Client: The target is XisI, a bacterial protein, with this sequence: MDRLNEYRQLIRDLIKDHTKVPYKHGDIKFETVFDSESDRYLLMILGRENKRYEHGCLLHVDIINGKIWIQRDGTEEGIATQLVEAGVPKGQIVLGFKSPERRKDTEFAVA

My starting binder is an antibody Fv: VH: QITLKESGPTLVKPTQTLTLTCTFSGFSEPFSKIMASWIRQPPGKALEWLALILIIDRKVNNPSLKSRLTVTKDTSKNQVVLTMTNMDPVDTATYYCARIKGTLYLDYWGQGTLVTVSS VL: DIQMTQSPSSLSTSVGDRVTITCRASQGIYNFLAWYQQKPGKAPKLLIYEISKLQSGVASRFSGSGSGTDFTFTISSLQPEDVATYFCQQSDISGITFGQGTKLEIK

Predicted structure:
């Protein structure tokens, strides 16, 4: 199995698993956006809570130059931890939401 | 302290299906987060990985045996179950279950169970 | 499919000696490398994980090092209770591979 295809499938499965939403108030729903041609994988939230319209990105994961970039992670579990537990080396994961300087303080890749 | 114990038949005839159960106790995390692997060792030989089950029910089988192996997890009984079809005398081995952590290392092992396949 | 080549296949040395065992992977495996000790009739025991991290309760005479494809396991001063077979292990998203083992004996 091609390693990048394994990463793609794992990312899709992890994001879909997060749509199994803990019980919450309001009319909030999840929408997945999977673009395999550009390797962009997103979990969006949208809906209304307390008369406020909510629209945002809960998870944003890219594959760039063969590595998994976490551009946004608003989950409690942490998708980087889930990727490692699924067999992805830390050197193949970039915390894109951190500055390059801050990435040096982690066990994950800088780039 | 986490403890793992393998259980199942110790003698199986060729062509039969082997079912082994790994029962977990003494763990502090929810069993849904427990990850496990099955490994075998023929007498006097090297360890051979069989299958693993990770988070979100992600399963991986050794490709040389993939069609013969099924691994499942029963959270109601704190068990991980291995099923291996079409047993052959060459499958005679000690079968271990082990807990997976972090970078997929095996930090706790069961004592192992010897399964003999003979006619 | 990643191959793990462990050397030597057997080693006989004296109490107090430094023991070195090597594993070579067919491709880079990052820090997904562990070492196990197995005494006769017993299950394997984890000694070292993530190349160089010592498992809790494991004696400090055991150590690991390496990077890329080449990894080394060391016993700084061999003790009689260290007679065992030692295995390296890699893992990745496709599964687990063990080295063929090194049988360590005392002269």
């Amino acid at each position: 199995m091609d390693r990048l295809n394994e990463y793609r499938q794992l990312i899709r499965d992890l994001i879909k698993d997060h749509t199994k939403v803990p019980y919450k108030h309001g009319d909030i729903k999840f929408e997945t956006v999977f673009d395999s041609e550009s390797d962009r994988y997103l979990l969006m939230i949208l809906g209304r809570e307390n008369k406020r319209y909510e629209h945002g990105c809960l998870l944003h994961v890219d594959i760039i130059n063969g590595k998994i970039w976490i551009q946004r992670d608003g989950t409690e579990e942490g998708i980087a931890t889930q990727l490692v537990e699924a067999g992805v080396p830390k050197g193949q994961i970039v915390l894109g939401f951190k500055s390059p300087e801050r990435r040096k303080d982690t066990e994950f890749a800088v780039a | 302290q986490i403890t793992l114990k393998e259980s199942g038949p110790t003698l199986v005839k060729p062509t039969q299906t082997l079912t082994l159960t790994c029962t977990f106790s003494g763990f502090s995390e929810p069993f849904s987060k427990i990850m496990a692997s099955w490994i075998r060792q023929p007498p006097g030989k090297a360890l051979e990985w069989l299958a693993l089950i990770l988070i979100i029910d992600r399963k991986v089988n050794n490709p040389s045996l993939k069609s013969r192996l099924t691994v499942t997890k029963d959270t109601s009984k704190n068990q991980v179950v291995l099923t291996m079809t079409n047993m052959d005398p060459v499958d005679t081995a000690t079968y271990y279950c082990a807990r997976i952590k972090g970078t997929l290392y095996l930090d706790y092992w069961g004592q192992g169970t010897l399964v003999t396949v003979s006619s | 499919d990643i191959q793990m080549t462990q050397s030597p296949s057997s080693l006989s040395t004296s109490v107090g000696d430094r023991v070195t065992i090597t594993c070579r992977a067919s491709q880079g495996i990052y820090n997904f490398l562990a070492w196990y000790q197995q005494k006769p009739g017993k299950a394997p025991k984890l000694l070292i994980y993530e190349i160089s991290k010592l498992q809790s309760g494991v004696a400090s005479r055991f150590s690991g090092s390496g990077s890329g494809t080449d990894f080394t396991f060391t016993i700084s001063s061999l003790q009689p209770e260290d007679v065992a077979t030692y295995f390296c292990q890699q893992s990745d998203i496709s599964g687990i591979t063990f080295g063929q083992g090194t049988k360590l004996e005392i002269k």

Which part of the target are we looking at?

Consultant: A surface formed mainly by its N-terminal helix and a later helix with an adjoining loop. All structures and binding effects we discuss are computed predictions rather than measurements. Binder residues carry H: or L: for the heavy or light chain, target residues have no prefix, and numbering is sequential along each chain.

Client: The first step is L:D92S, in CDR-L3. What does removing that charge do?

Consultant: The starting design has no reliable placement on the target, so the aspartate has no assignable partners. The variant ranks worse. Its placement is also uncertain, leaving no contacts to explain the difference.

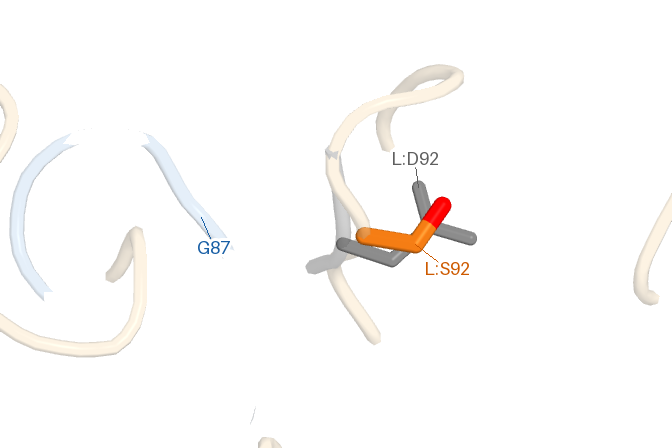
L:D92S is shown near target G87, with the old side chain gray, the new one orange and the target blue. The close-ups each come from a single predicted structure, whose polar contacts are dashed; only those that persist from model to model count as bonds in the text.

Client: What about H:I56N, in CDR-H2?

Consultant: This exchanges a hydrophobic side chain, whose contacts are likewise unknown, for a polar amide. The mutation is computed to be unfavorable. No dependable binding geometry emerges to say why.

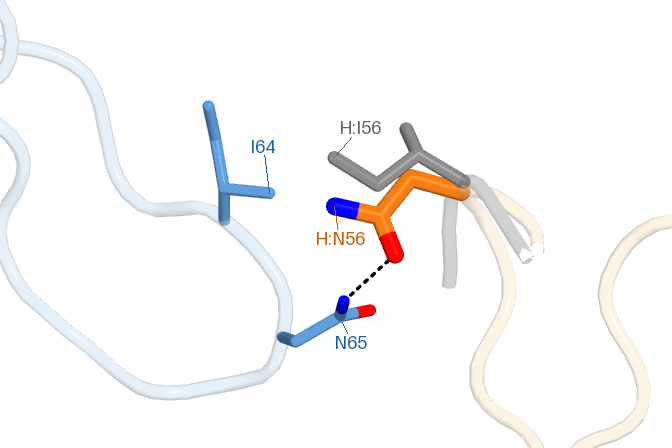
H:I56N appears with target I64 and N65, with the old binder laid onto the new pose.

Client: And L:I93E, back in CDR-L3?

Consultant: Another isoleucine without established partners is replaced, this time by an acid. Predicted affinity falls. The complex remains unresolved, and the start is still the best design so far.

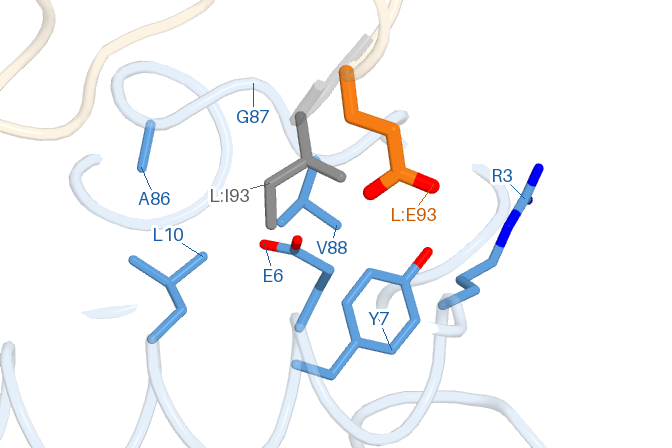
L:I93E is drawn among target R3, E6, Y7, L10 and G87.

Client: Next door is L:S94L. How does that fare?

Consultant: A small polar serine, with no assignable contacts, becomes a larger hydrophobic residue. Predicted affinity rises sharply, making this the best design so far. The Fv now adopts a well-defined pose, with L:L94 against target R3. Leucine probably covers the nonpolar stretch of the arginine side chain in a way serine cannot. The mutation is carried forward.

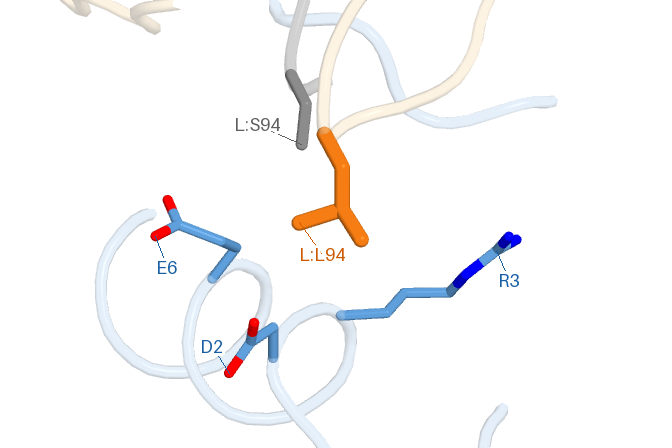
L:S94L is shown beside target D2, R3 and E6.

Client: Suppose we combine L:D92Y and L:L94V.

Consultant: Both old residues engage R3, the aspartate through a salt bridge and the leucine through packing. The pair ranks far worse, and the defined pose disappears. Tyrosine lacks the negative charge and valine has less reach, so either or both could be responsible.

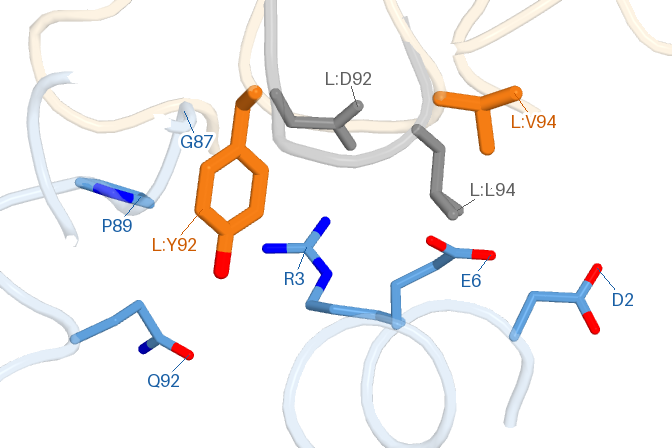
L:D92Y and L:L94V are laid onto the earlier design's pose, near target R3, E6, G87 and P89.

Client: What happens with L:I93P?

Consultant: L:I93 lies against R3, E6, Y7 and L10 on the target's first helix. Proline is predicted to impair binding severely. The Fv can no longer be placed reliably, perhaps because proline both removes the isoleucine's packing surface and constrains the loop backbone.

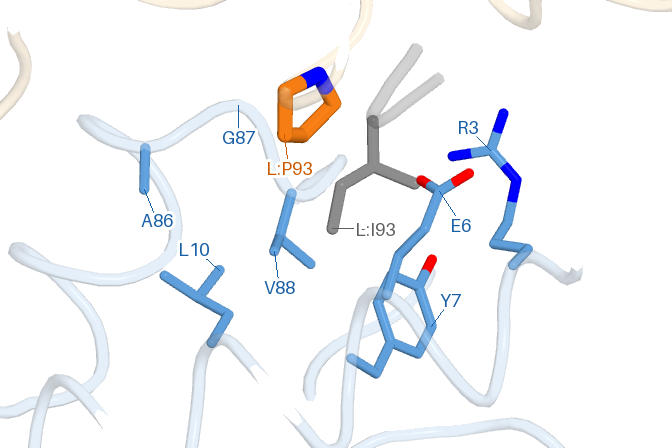
L:I93P appears with target R3, E6, Y7 and L10.

Client: And threonine there, L:I93T?

Consultant: It faces the same helix contacts and shares isoleucine's branching close to the backbone. The modelled interface deteriorates greatly, with no trustworthy pose left. Branching alone appears insufficient: the position probably needs isoleucine's greater length and nonpolar character.

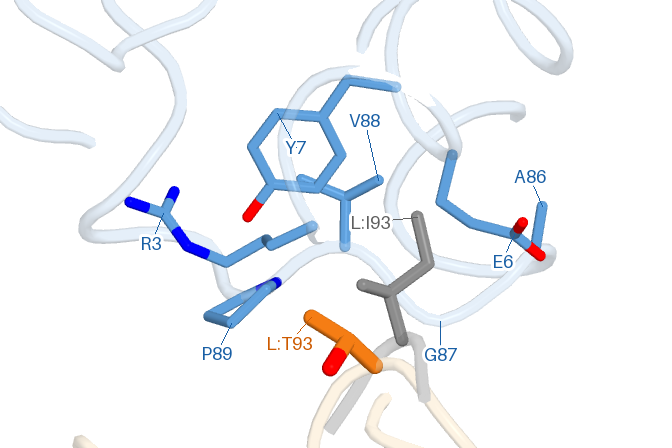
L:I93T is drawn near target R3, E6, Y7 and G87.

Client: How about H:L104K together with L:D92R?

Consultant: H:L104, in CDR-H3, rests on target G87, while L:D92 pairs with R3. Making both positive is computed to be strongly unfavorable, and no clear arrangement survives. Arginine could repel R3, and lysine could be costly to bury against G87, but this step cannot separate those effects.

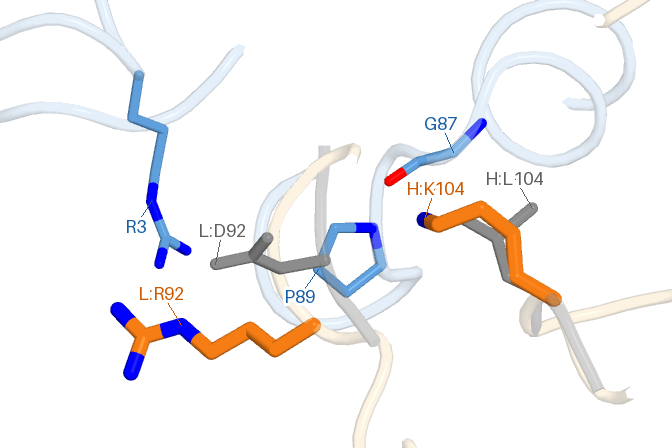
H:L104K and L:D92R are superimposed on the earlier design's pose, with target R3, G87 and P89.

Client: What do H:L104S and L:I93Y do as a pair?

Consultant: They shrink the leucine on G87 and enlarge the isoleucine on the first helix. Predicted affinity falls steeply, and the binding geometry becomes uncertain. Serine may leave a gap, or the tyrosine ring may crowd the helix; neither is tested alone.

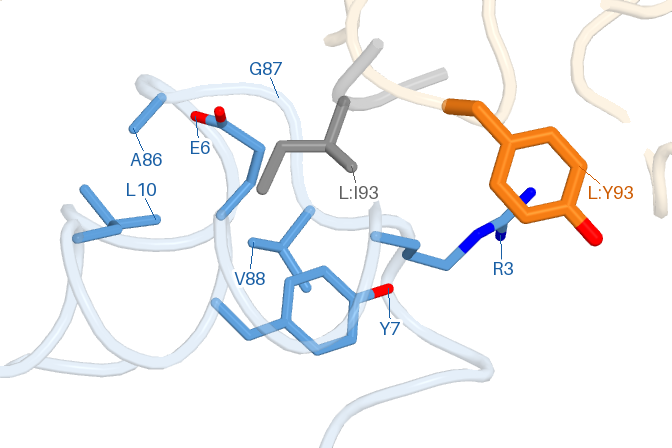
L:I93Y is laid onto the earlier design's pose, among target R3, E6, Y7 and L10.

Client: What if H:I55G removes a CDR-H2 side chain altogether?

Consultant: That isoleucine touches target Q82. Predicted affinity is essentially unchanged. Glycine makes no lasting contact and H:I56 loses its packing with D13, while H:T103 gains packing with V84. The gain may offset the losses, or these contacts may contribute little. The best design so far keeps H:I55.

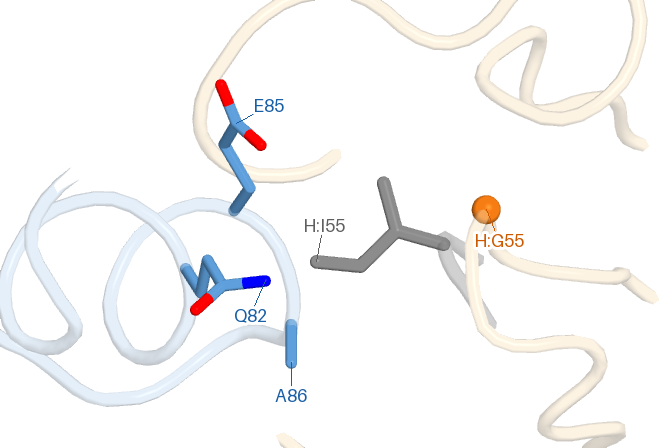
H:I55G is shown with target Q82, E85 and A86.

Client: Turning to CDR-L1, what about L:N31D with L:F32I?

Consultant: The asparagine has no persistent partner, and the phenylalanine lies against target V88 and P89. The modelled interface improves greatly, so both mutations join L:S94L in the best design so far.

L:D31 just grazes P89 and K90, and L:I32 retains the P89 contact. Elsewhere, H:T103 meets G87 and L:E50 forms a salt bridge with K90, although the positive L:K53 also comes near that lysine. The smaller isoleucine may let the target loop settle closer, while aspartate may suit K90's charge. Neither mutation can take sole credit.

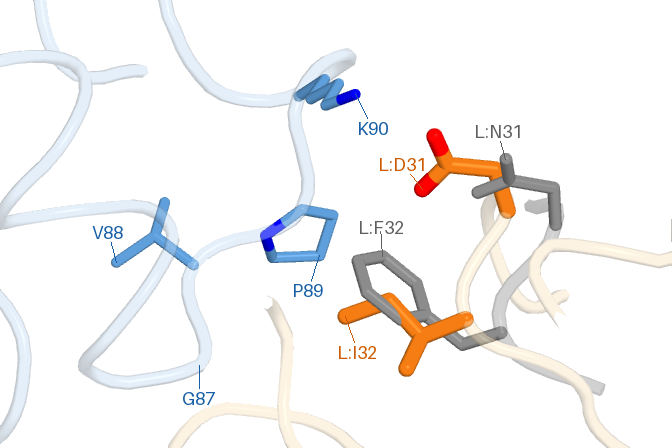
L:N31D and L:F32I appear alongside target G87, V88, P89 and K90.

Client: How do two glutamines, H:T103Q and L:D92Q, compare with that?

Consultant: H:T103, in CDR-H3, hydrogen-bonds to the V84 backbone and sits against V84 and G87. L:D92 still pairs with R3. This variant ranks worse.

H:Q103 touches V84 and K90 and makes a backbone-to-backbone hydrogen bond with V84. L:Q92 only brushes G87, and L:L94 trades M1 and R3 for D2. A looser hold on R3 is a plausible cause, though the heavy-chain mutation may contribute.

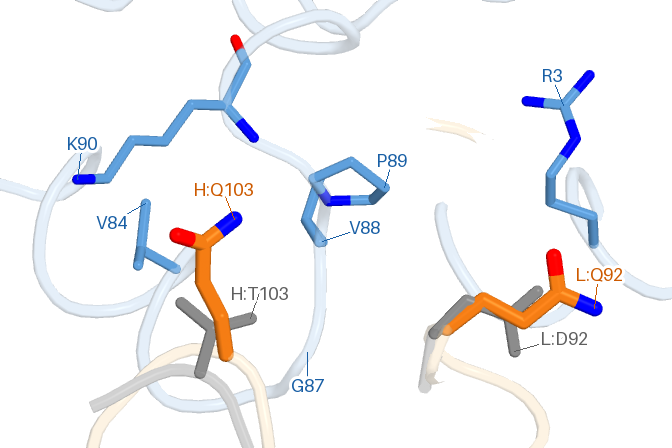
H:T103Q and L:D92Q are drawn with target R3, V84, G87 and K90.

Client: And L:D92S alone, in this newer background?

Consultant: That isolates the aspartate bridging to R3. Serine is predicted to impair binding. It makes only glancing contact with G87, and H:R58 loses its packing with L10. L:Y30 now touches and hydrogen-bonds to R3, and H:I55 reaches A86, but these additions apparently cannot replace the charge pair. L:D92 stays.

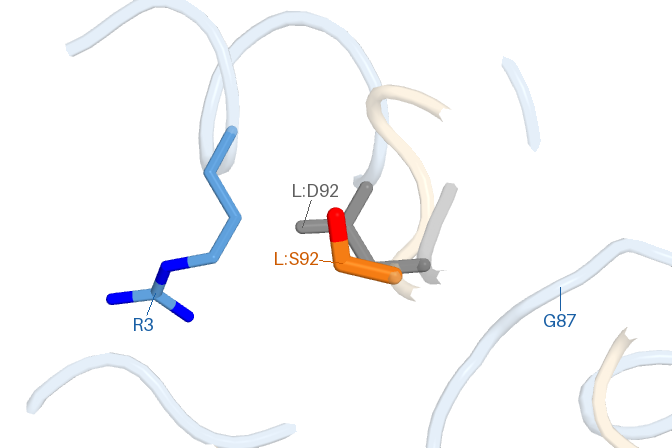
L:D92S is shown with target R3 and G87.

Client: What is the effect of L:D31M plus L:I93S?

Consultant: L:D31 lightly touches P89 and K90. L:I93 lies on the first helix and also shares a backbone hydrogen bond with G87. The combination is computed to be highly unfavorable, and the pose becomes unreliable. Given the threonine result, a small polar residue at L:93 could be enough to explain it, but methionine's part is unknown.

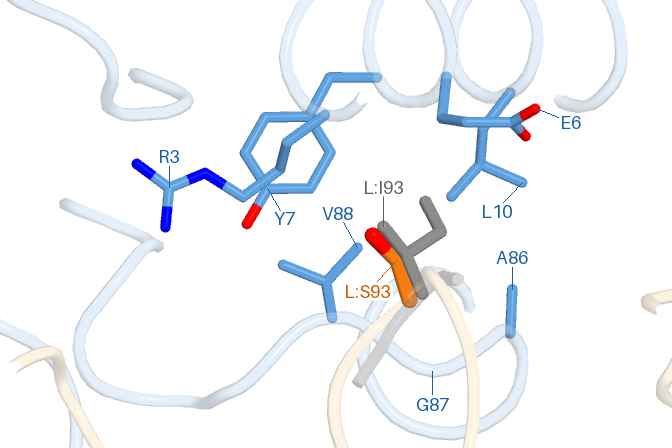
L:I93S appears among target R3, E6, Y7, L10 and G87.

Client: Both H:L54V and L:S91G make side chains smaller. What follows?

Consultant: H:L54, in CDR-H2, rests against target A86, while L:S91, in CDR-L3, has no consistent target contact. Predicted affinity rises, and both mutations enter the best design so far.

H:V54 only skims E85 and A86, and L:G91 still has no stable partner. However, H:I55 gains A86, and L:D31 settles onto P89 and hydrogen-bonds to the K90 backbone, while L:L94 lets go of M1. The benefit seems indirect: less bulk or a more flexible loop may help other residues seat themselves. Which mutation matters more is unresolved.

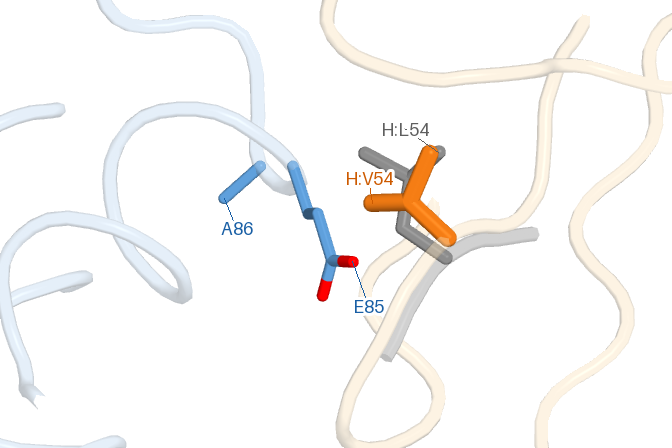
H:L54V is drawn beside target E85 and A86.

Client: What about a large aromatic in CDR-L1, L:I32W?

Consultant: The isoleucine there sits against P89. With tryptophan, the modelled interface deteriorates. The ring spreads over V84, V88 and P89, and H:V54 closes on A86, but H:T103 loses its hydrogen bond to V84 and its packing with V84 and G87. Tryptophan probably gains its contacts by displacing CDR-H3, so L:I32 is retained.

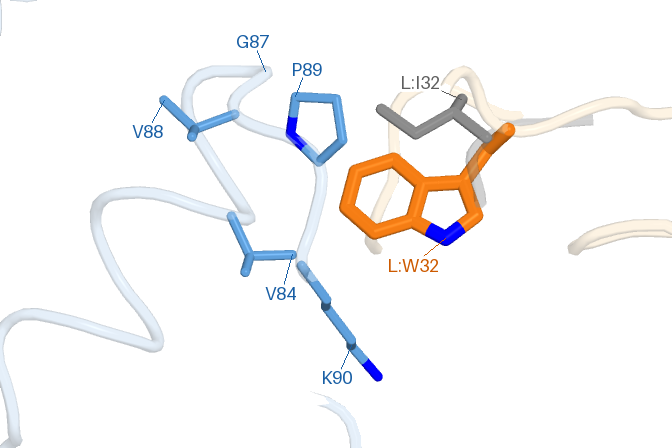
L:I32W is shown near target V84, G87, V88 and P89.

Client: And H:R58Y combined with L:D31P?

Consultant: H:R58, in CDR-H2, forms a salt bridge with target E6. L:D31 lies against P89 and K90 and hydrogen-bonds to the backbone of K90 and G91. The pair ranks worse.

H:Y58 hydrogen-bonds to E6 at both side chain and backbone, and touches Q9, L10 and D13. H:V54 also meets A86. But L:P31 has no lasting contact, and K90 loses both its salt bridge with L:E50 and its proximity to L:K53. The lost polar interactions may outweigh tyrosine's additions, though neither mutation is isolated.

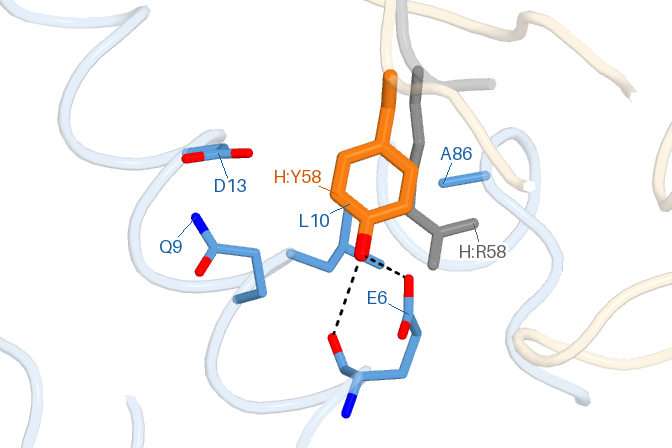
H:R58Y appears with target E6, Q9, L10 and D13.

Client: Which design comes out best overall?

Consultant: The one carrying H:L54V, L:N31D, L:F32I, L:S91G and L:S94L. It ranks far better than the start, and its interface is predicted with confidence. Its sequence is: VH: QITLKESGPTLVKPTQTLTLTCTFSGFSEPFSKIMASWIRQPPGKALEWLALIVIIDRKVNNPSLKSRLTVTKDTSKNQVVLTMTNMDPVDTATYYCARIKGTLYLDYWGQGTLVTVSS VL: DIQMTQSPSSLSTSVGDRVTITCRASQGIYDILAWYQQKPGKAPKLLIYEISKLQSGVASRFSGSGSGTDFTFTISSLQPEDVATYFCQQGDILGITFGQGTKLEIK

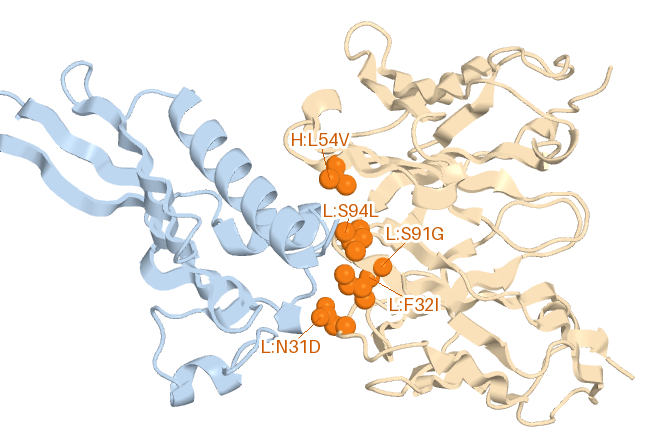
The whole final complex shows the target in pale blue, the binder in pale orange and the side chains that differ from the start as orange spheres.

Client: So what does this target want from a binder?

Consultant: On the first helix, the predictions favor an acid followed by two aliphatic residues in CDR-L3. L:D92 pairs with R3, L:I93 fits against R3, E6 and Y7, and L:L94 covers R3 and E6. Single mutations support all three. H:R58 adds a salt bridge to E6 and H:I56 meets D13, L14 and D17, though their individual value is less certain.

From V84 to Q92, the predictions favor moderately sized side chains and hydrogen bonds to the target backbone. H:T103 bonds to V84, H:L104 covers G87, and L:Y30 and L:I32 lie against P89. The acids L:D31 and L:E50 engage K90, while L:K53 pairs with nearby E107. Smaller residues at H:54 and L:91 are favored together, and H:55 tolerates glycine in the background tested.

Avoid removing the charge at L:92, putting proline or polar residues at L:93, or placing tryptophan at L:32. A side chain that touches more of the target can still lower predicted affinity if its neighbors lose their hold.